Researcher: The binder covers a surface of β-strands and neighbouring loops on a dirigent protein from Zingiber officinale.

The target sequence is MTPPLHLLLLLLLLFSAPRPSTAQLPTATHLHFFLHEIFSVGDPGATAVSAAGGNDPSAFGFVGVYDDVLREGPEVDSAPIGRAQGFNAEVSSLAGHVEFLTIFSLVFTSGELNGSSLAVAGRSVVEGAATSERSIVGGTGIFQSAKGYVVSRPLTAPATRLLLEFDAYILHH

The starting 66-residue minibinder is MKLRDYDPDTDNPDSPEASAYRPTLEEFLEVIERRRKKLALEPLSEFLATVDGDEQTKKLVAAFLR

Predicted complex (target, then binder):
């Protein structure tokens, strides 16, 4: 079956259109790094604390706030590269449902990324997968006009620590 | 961490080490697809079962995931 002549002519016109210069195309960046959190309430070294909702992190209206170090590796002495700063809130009022909205900035302090940031938002349900995807909704510095996704998964949670692995897939200008 | 151009002959986007690459758009889509195929979709409940601690600790872990 051959395509109709007008479709072929349209395709030829599309291929004949001027291409934008590479300066007009978005830049793609992939980052892979680790988030290290200390979440014990009352621990003087805690980087994550309950701000609302008392002692029940599963209750509607719980808010946890965090300022966690980003590092180059899973080891606690790995070189720091930035911080993740934000909050998670329990946002489901339905009985038996636990859903969190998370909003945070990834703020970079190392190398060529220093002074740049990504804004990230998304939600999770407790019945869902451990691996999550969150939207990149903006950025600053080298990440101007950023969009894309952050994929994260928990690696370990020993004692009062949480280690997350992050991949950021970023289109920006 | 150093941001560099992606080199498909020498770089491994599947490395467990931290990295920062600027691929071409075509390479970017390939890296995304490869990483997505490697990520397990285990239920969160299975991860929480590995957490040492009481139910309060597991609830805190769940509440602070990103």
């Amino acid at each position: 079956m051959t395509p109709p002549l007008h479709l072929l002519l349209l395709l030829l016109l599309l291929f004949s259109a001027p291409r934008p210069s590479t300066a007009q195309l978005p830049t793609a960046t992939h980052l892979h790094f680790f988030l290290h959190e200390i979440f014990s309430v009352g621990d003087p070294g805690a980087t994550a604390v309950s701000a609302a909702g008392g002692n029940d992190p599963s209750a509607f209206g719980f808010v946890g706030v965090y300022d966690d170090v980003l590092r180059e590796g899973p080891e606690v002495d790995s070189a720091p590269i930035g911080r993740a700063q934000g909050f998670n809130a329990e946002v489901s009022s339905l009985a038996g449902h636990v859903e969190f909205l998370t909003i945070f900035s990834l703020v970079f302090t190392s190398g060529e990324l220093n002074g740049s940031s990504l804004a990230v938002a998304g939600r999770s349900v407790v019945e869902g997968a451990a691996t999550s995807e969150r939207s990149i909704v903006g950025g600053t510095g080298i990440f101007q006009s950023a969009k894309g996704y952050v994929v994260s998964r928990p690696l370990t949670a020993p004692a009062t620590r949480l280690l997350l692995e992050f991949d950021a897939y970023i289109l920006h200008h | 961490m150093k941001l560099r151009d992606y080199d498909p002959d020498t770089d491994n986007p599947d490395s467990p080490e931290a990295s920062a690459y600027r691929p071409t758009l075509e390479e970017f889509l390939e890296v995304i697809e490869r990483r997505r195929k490697k990520l397990a979709l285990e239920p969160l409940s299975e991860f929480l079962a590995t957490v040492d601690g009481d139910e309060q600790t597991k609830k805190l872990v769940a509440a602070f995931l990103r």

How does it sit there?

Modeller: A short binder strand pairs with the target's backbone, while helices and loops spread across the surface. All structures and binding outcomes here are computed, not measured. Each mutant is built on, and compared with, the best design so far, the incumbent.

Researcher: What happens with S19T and Y21L together?

Modeller: The mutant ranks far lower. Ser19 and Tyr21, in the binder's strand, make backbone hydrogen bonds with the target's His32 and His30. With threonine and leucine, no reliable bound arrangement emerges. The pairing may be disturbed, but neither substitution can be singled out.

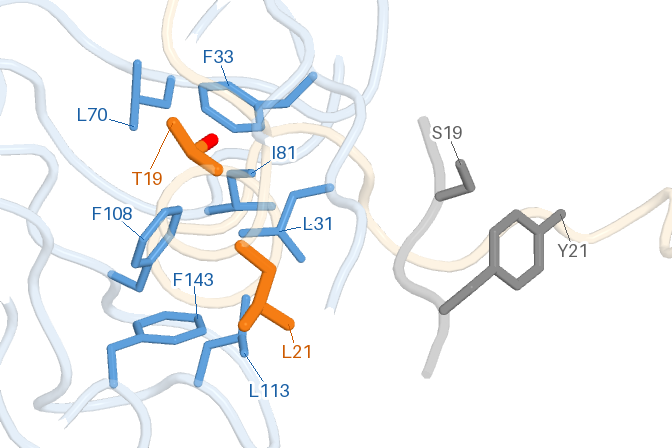
Y21L and S19T are overlaid on the earlier pose near the target's Leu31 and Phe33, with old side chains gray, new ones orange and target residues blue. Dashes in these pictures mark polar contacts in a single prediction; the text follows the consensus of the predictions, so the two can differ.

Researcher: And P16D?

Modeller: It is predicted to improve binding and becomes the incumbent. The loop proline only grazes the target's His32 and Phe34. Aspartate lands near the target's like-charged Glu165, while the binder's Ser15 loses a hydrogen bond and its Arg36 a salt bridge. These contacts don't explain the gain.

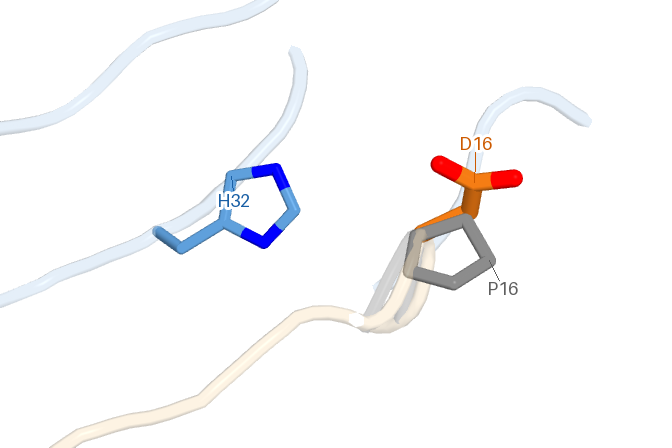
P16D is shown with the target's His32.

Researcher: What about E17R with L29E?

Modeller: This pair ranks higher and is carried forward. Loop position 17 keeps its backbone hydrogen bond to the target's His32, and arginine adds a salt bridge to Glu75. The binder's Ala18 gains packing against the target's Phe33, and Asp16 no longer sits near the target's Glu165. Position 29, in the first helix, has no lasting target contact either way. Better charge matching is plausible, though neither substitution is tested alone.

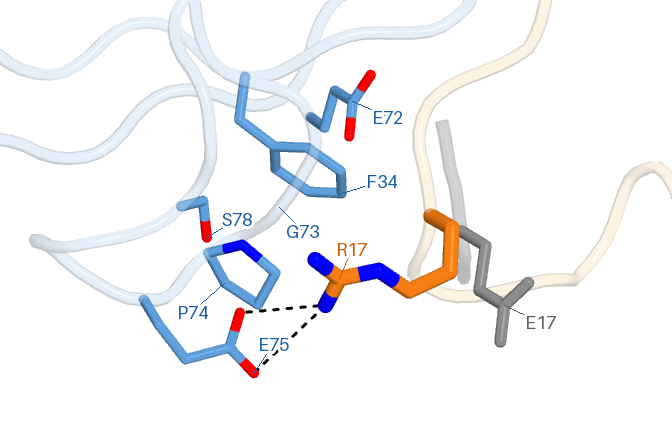
E17R appears beside the target's Glu72, Pro74 and Glu75.

Researcher: How do Y21S and R36I fare?

Modeller: Together they are predicted to impair binding severely. Ser21 loses the strand's backbone pairing with the target's His30. Arg36, in the first helix, has a salt bridge to the target's Glu133 in this incumbent and a hydrogen bond to Tyr149; isoleucine merely packs against those two and Val151. The binder's Arg17 also loses both its polar contacts. Either substitution could be responsible.

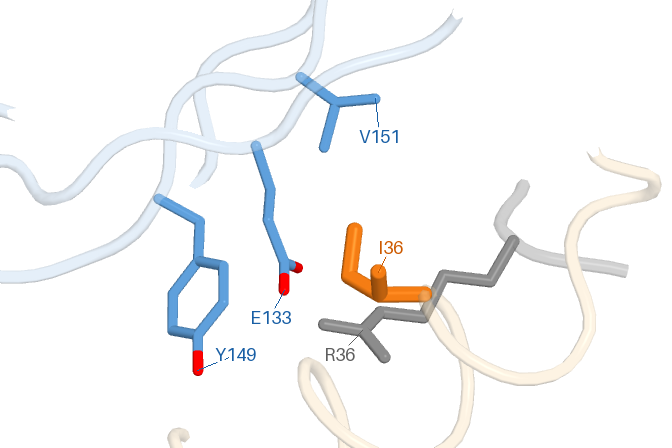
R36I is drawn with the target's Glu133, Tyr149 and Val151.

Researcher: What does A18S do?

Modeller: It ranks lower. Ala18, in the loop before the strand, packs against the target's Phe33 and Glu72 and pairs backbone to backbone with Glu72. Serine still hydrogen-bonds to that backbone but loses Phe33, suggesting that a nonpolar methyl group suits the spot better.

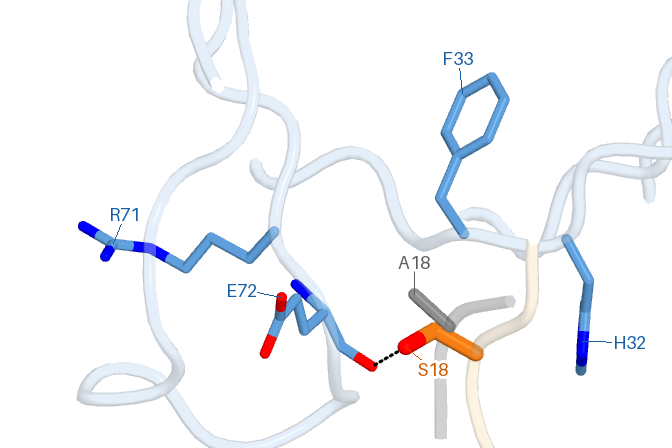
A18S is shown among the target's His32, Phe33, Arg71 and Glu72.

Researcher: And R35N combined with R66W?

Modeller: Predicted binding is greatly impaired, with no dependable pose. Arg35, in the first helix, forms a salt bridge with the target's Asp167. The terminal Arg66 bridges to the target's Glu37 and Asp68, packs against Leu35, Tyr66, Thr102, Phe104 and Leu164, and hydrogen-bonds through its backbone to Ser132 and Ser152. Both substitutions remove a positive charge from acidic partners, so either may matter.

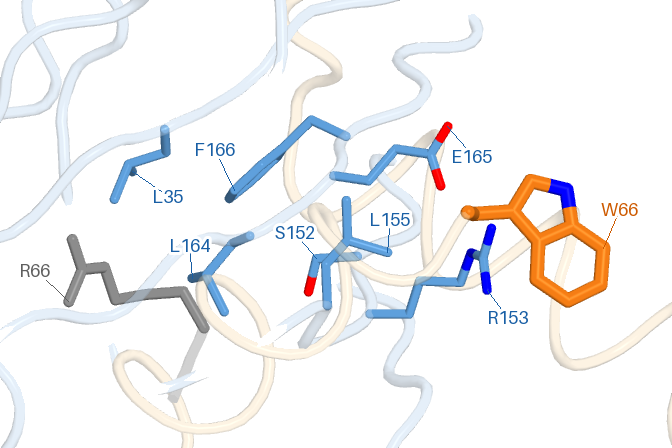
R66W is overlaid on the earlier pose near the target's Leu35, Ser152 and Leu164.

Researcher: What about R66E alone?

Modeller: That mutant ranks far lower. Glutamate holds none of arginine's contacts, the binder shifts, and its residues 41, 42 and 44 lose contacts too. The site apparently needs a positive side chain to match the target's Glu37 and Asp68.

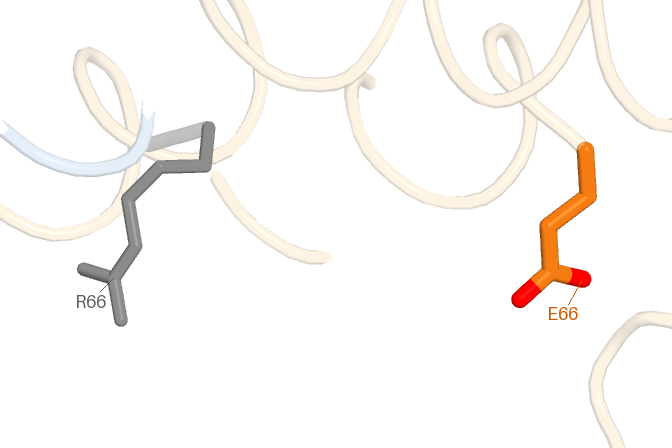
R66E is shown with the old binder laid onto the new pose and no target residue near enough to draw.

Researcher: How does R22L with V51I compare?

Modeller: It ranks below the incumbent. Arg22, just after the binder's strand, rests against the target's Thr27, which leucine only brushes. Loop residue Val51 packs against the target's Ala157, whereas isoleucine meets Ala159 instead. The binder's Lys59 and Leu65 also lose packing. The cost can't be divided between the substitutions.

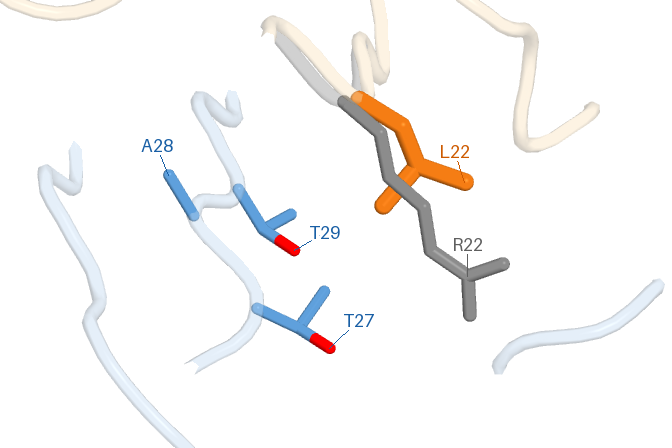
R22L lies beside the target's Thr27, Ala28 and Thr29.

Researcher: And R22H?

Modeller: Histidine is predicted to impair binding. It keeps the contact with the target's Thr27, adds packing against Thr29, and hydrogen-bonds to Thr29 and the Ala28 backbone. The contacts don't account for the drop, a reminder that more need not be better.

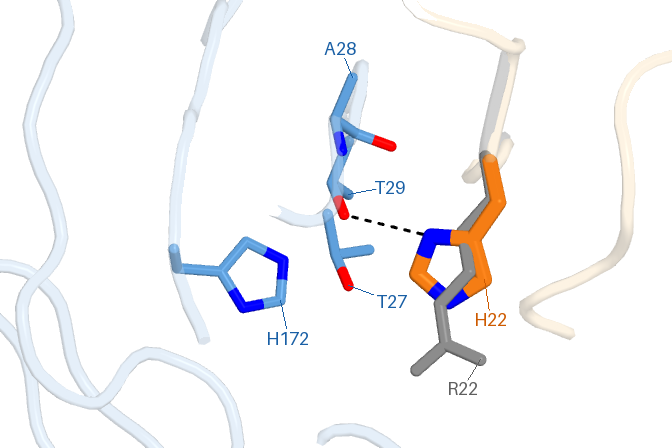
R22H is drawn with the target's Thr27, Ala28, Thr29 and His172.

Researcher: What comes of R22K plus P43I?

Modeller: The pair ranks far lower, and its placement on the target becomes uncertain. Lysine preserves the charge of Arg22, the neighbour of the target's Thr27. Pro43 only skims the target's loop from Gly128 to Ala130, but its rigidity might shape the binder's approach to the second helix. Neither substitution is isolated.

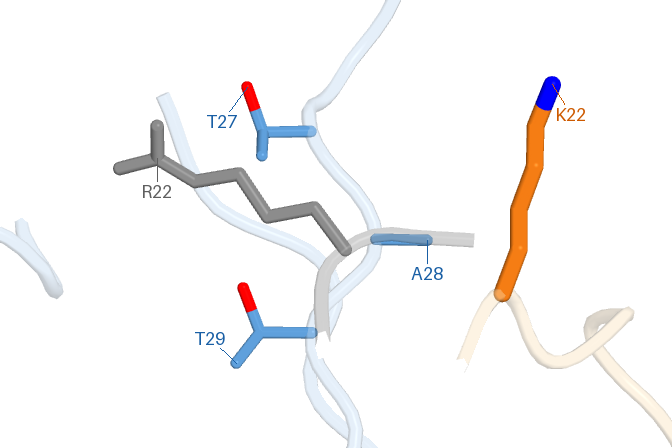
R22K is overlaid on the earlier pose by the target's Thr27, Ala28 and Thr29.

Researcher: What does F47Y do?

Modeller: It ranks lower. Phe47, in the second helix, packs against the target's Pro154, Thr156 and Ala157, and tyrosine retains only Pro154. The binder's Gln56, Lys59 and Arg66 also lose contacts. The added hydroxyl may fit this largely nonpolar patch poorly.

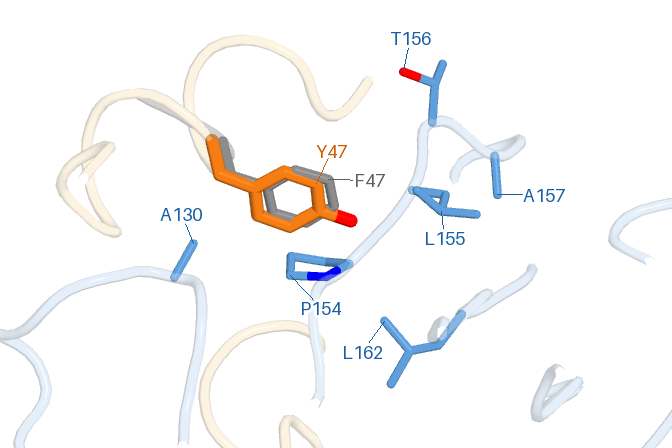
F47Y is shown against the target's stretch from Pro154 to Ala157.

Researcher: And F47L?

Modeller: Binding is predicted to be impaired. Leucine touches the target's Ala130 and Pro154 but gives up Thr156 and Ala157. Being hydrophobic seems insufficient without the phenyl ring's shape and reach.

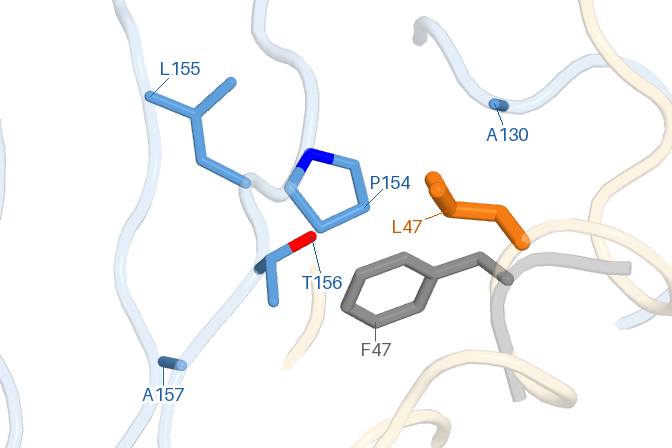
F47L appears with the target's Ala130, Pro154, Thr156 and Ala157.

Researcher: How about M1H with V51F?

Modeller: They rank far lower together. At the binder's N-terminus, histidine still packs against the target's Ile81, but its backbone hydrogen bond moves from Ser110 to Glu72. Phe51, like Ile51 earlier, trades the target's Ala157 for Ala159, and the binder's Gln56, Lys59 and Leu65 lose packing. Extra bulk at 51 may unsettle that region, though it is never tested alone.

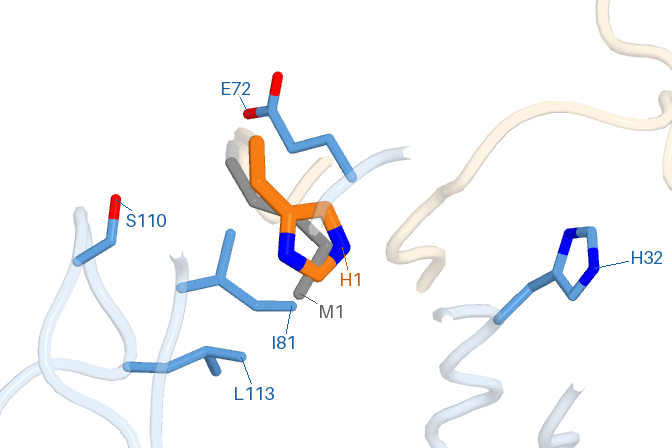
M1H is drawn near the target's Glu72, Ile81 and Ser110.

Researcher: What happens with F47N?

Modeller: The mutant ranks lower. Small, polar asparagine makes only glancing contact with the target's Leu155 to Ala157. The binder's Glu42 exchanges its backbone pairing with the target's Ala130 for a salt bridge to Arg153, near the like-charged Glu165. Tyrosine, leucine and asparagine all lose packing against Thr156 and Ala157, suggesting that this fit matters.

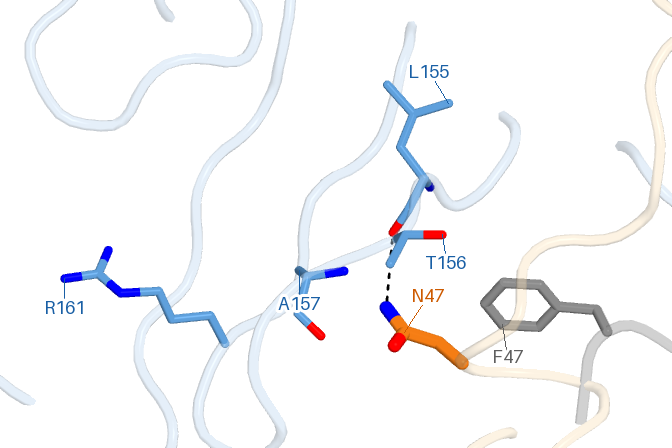
F47N is shown by the target's Leu155, Thr156 and Ala157, with the old binder laid onto the new pose.

Researcher: And L39R with E42M?

Modeller: This mutant is predicted to improve binding and takes over as incumbent. Leu39, in the first helix, packs against the target's Arg153. Arginine instead forms a salt bridge to the target's Glu133, hydrogen-bonds to Tyr149 and packs against Tyr149 and Val151, using both its charged tip and its long stem. Loop position 42 keeps its backbone pairing with the target's Ala130 while shedding a negative charge. Either substitution, or both, may supply the gain.

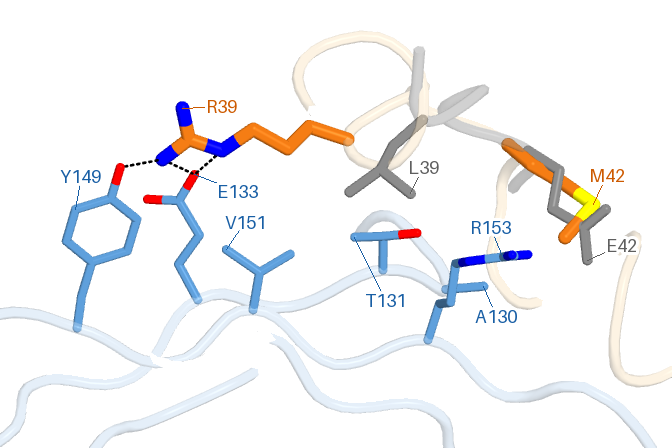
L39R and E42M are shown with the target's Ala130, Glu133, Tyr149, Val151 and Arg153.

Researcher: What about L60I?

Modeller: It ranks about level, so the incumbent stays. Leu60, in the third helix, packs against the target's Phe39 and Pro57. Isoleucine keeps only Phe39, and the binder's Lys59 loses its salt bridge to the target's Asp56, apparently at little cost.

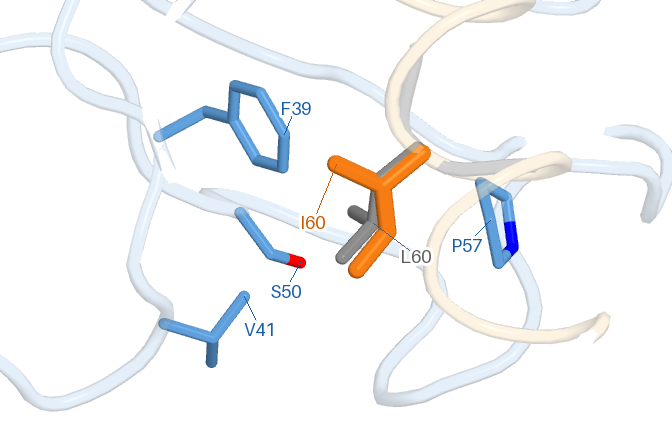
L60I is drawn near the target's Phe39 and Pro57.

Researcher: And L41I?

Modeller: Predicted binding is essentially unchanged, and leucine stays. Both side chains pack against the target's Ala129 from a binder loop, so either branching pattern seems acceptable.

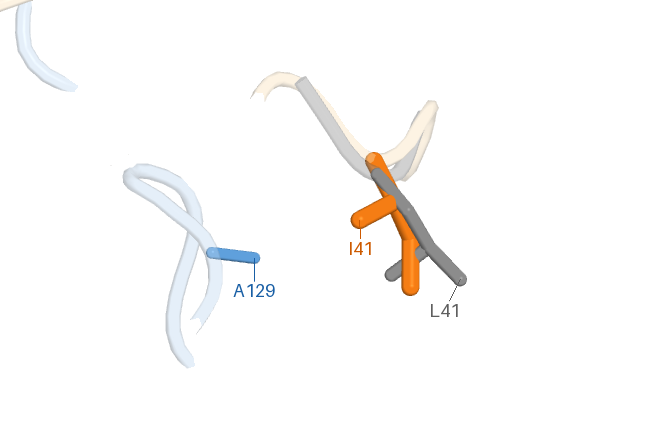
L41I sits beside the target's Ala129.

Researcher: Which design is best overall?

Modeller: The one carrying P16D, E17R, L29E, L39R and E42M, which ranks far higher than the start and has a confidently modelled interface.

Its sequence is MKLRDYDPDTDNPDSDRASAYRPTLEEFEEVIERRRKKRALMPLSEFLATVDGDEQTKKLVAAFLR

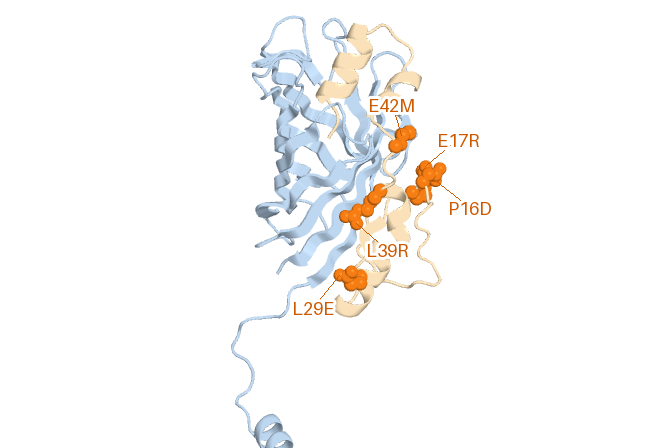
The final complex shows the target in pale blue, the binder in pale orange and side chains changed from the start as orange spheres.

Researcher: What does this target want from a binder?

Modeller: The predictions favor positive side chains facing its acidic residues. The clearest case is the binder's Arg66 against the target's Glu37 and Asp68. Arg17 against the target's Glu75, Arg35 against Asp167 and Arg39 against Glu133 fit the pattern, though each is changed only alongside another substitution.

They also favor well-fitted nonpolar groups: phenylalanine at binder position 47 over the target's Pro154 to Ala157, and alanine at 18 against its Phe33. Binder residues 19 and 21 pair with the target's backbone at His32 and His30, and are best left as serine and tyrosine, with arginine following at 22. The binder's Phe28, Phe64 and Leu65 add packing but are untested, while positions 41 and 60 accept leucine or isoleucine.

The predictions argue against a negative charge at binder position 66, a hydroxyl at 18, and tyrosine, leucine or asparagine at 47. More tentatively, they discourage extra bulk at 51 and replacing Pro43.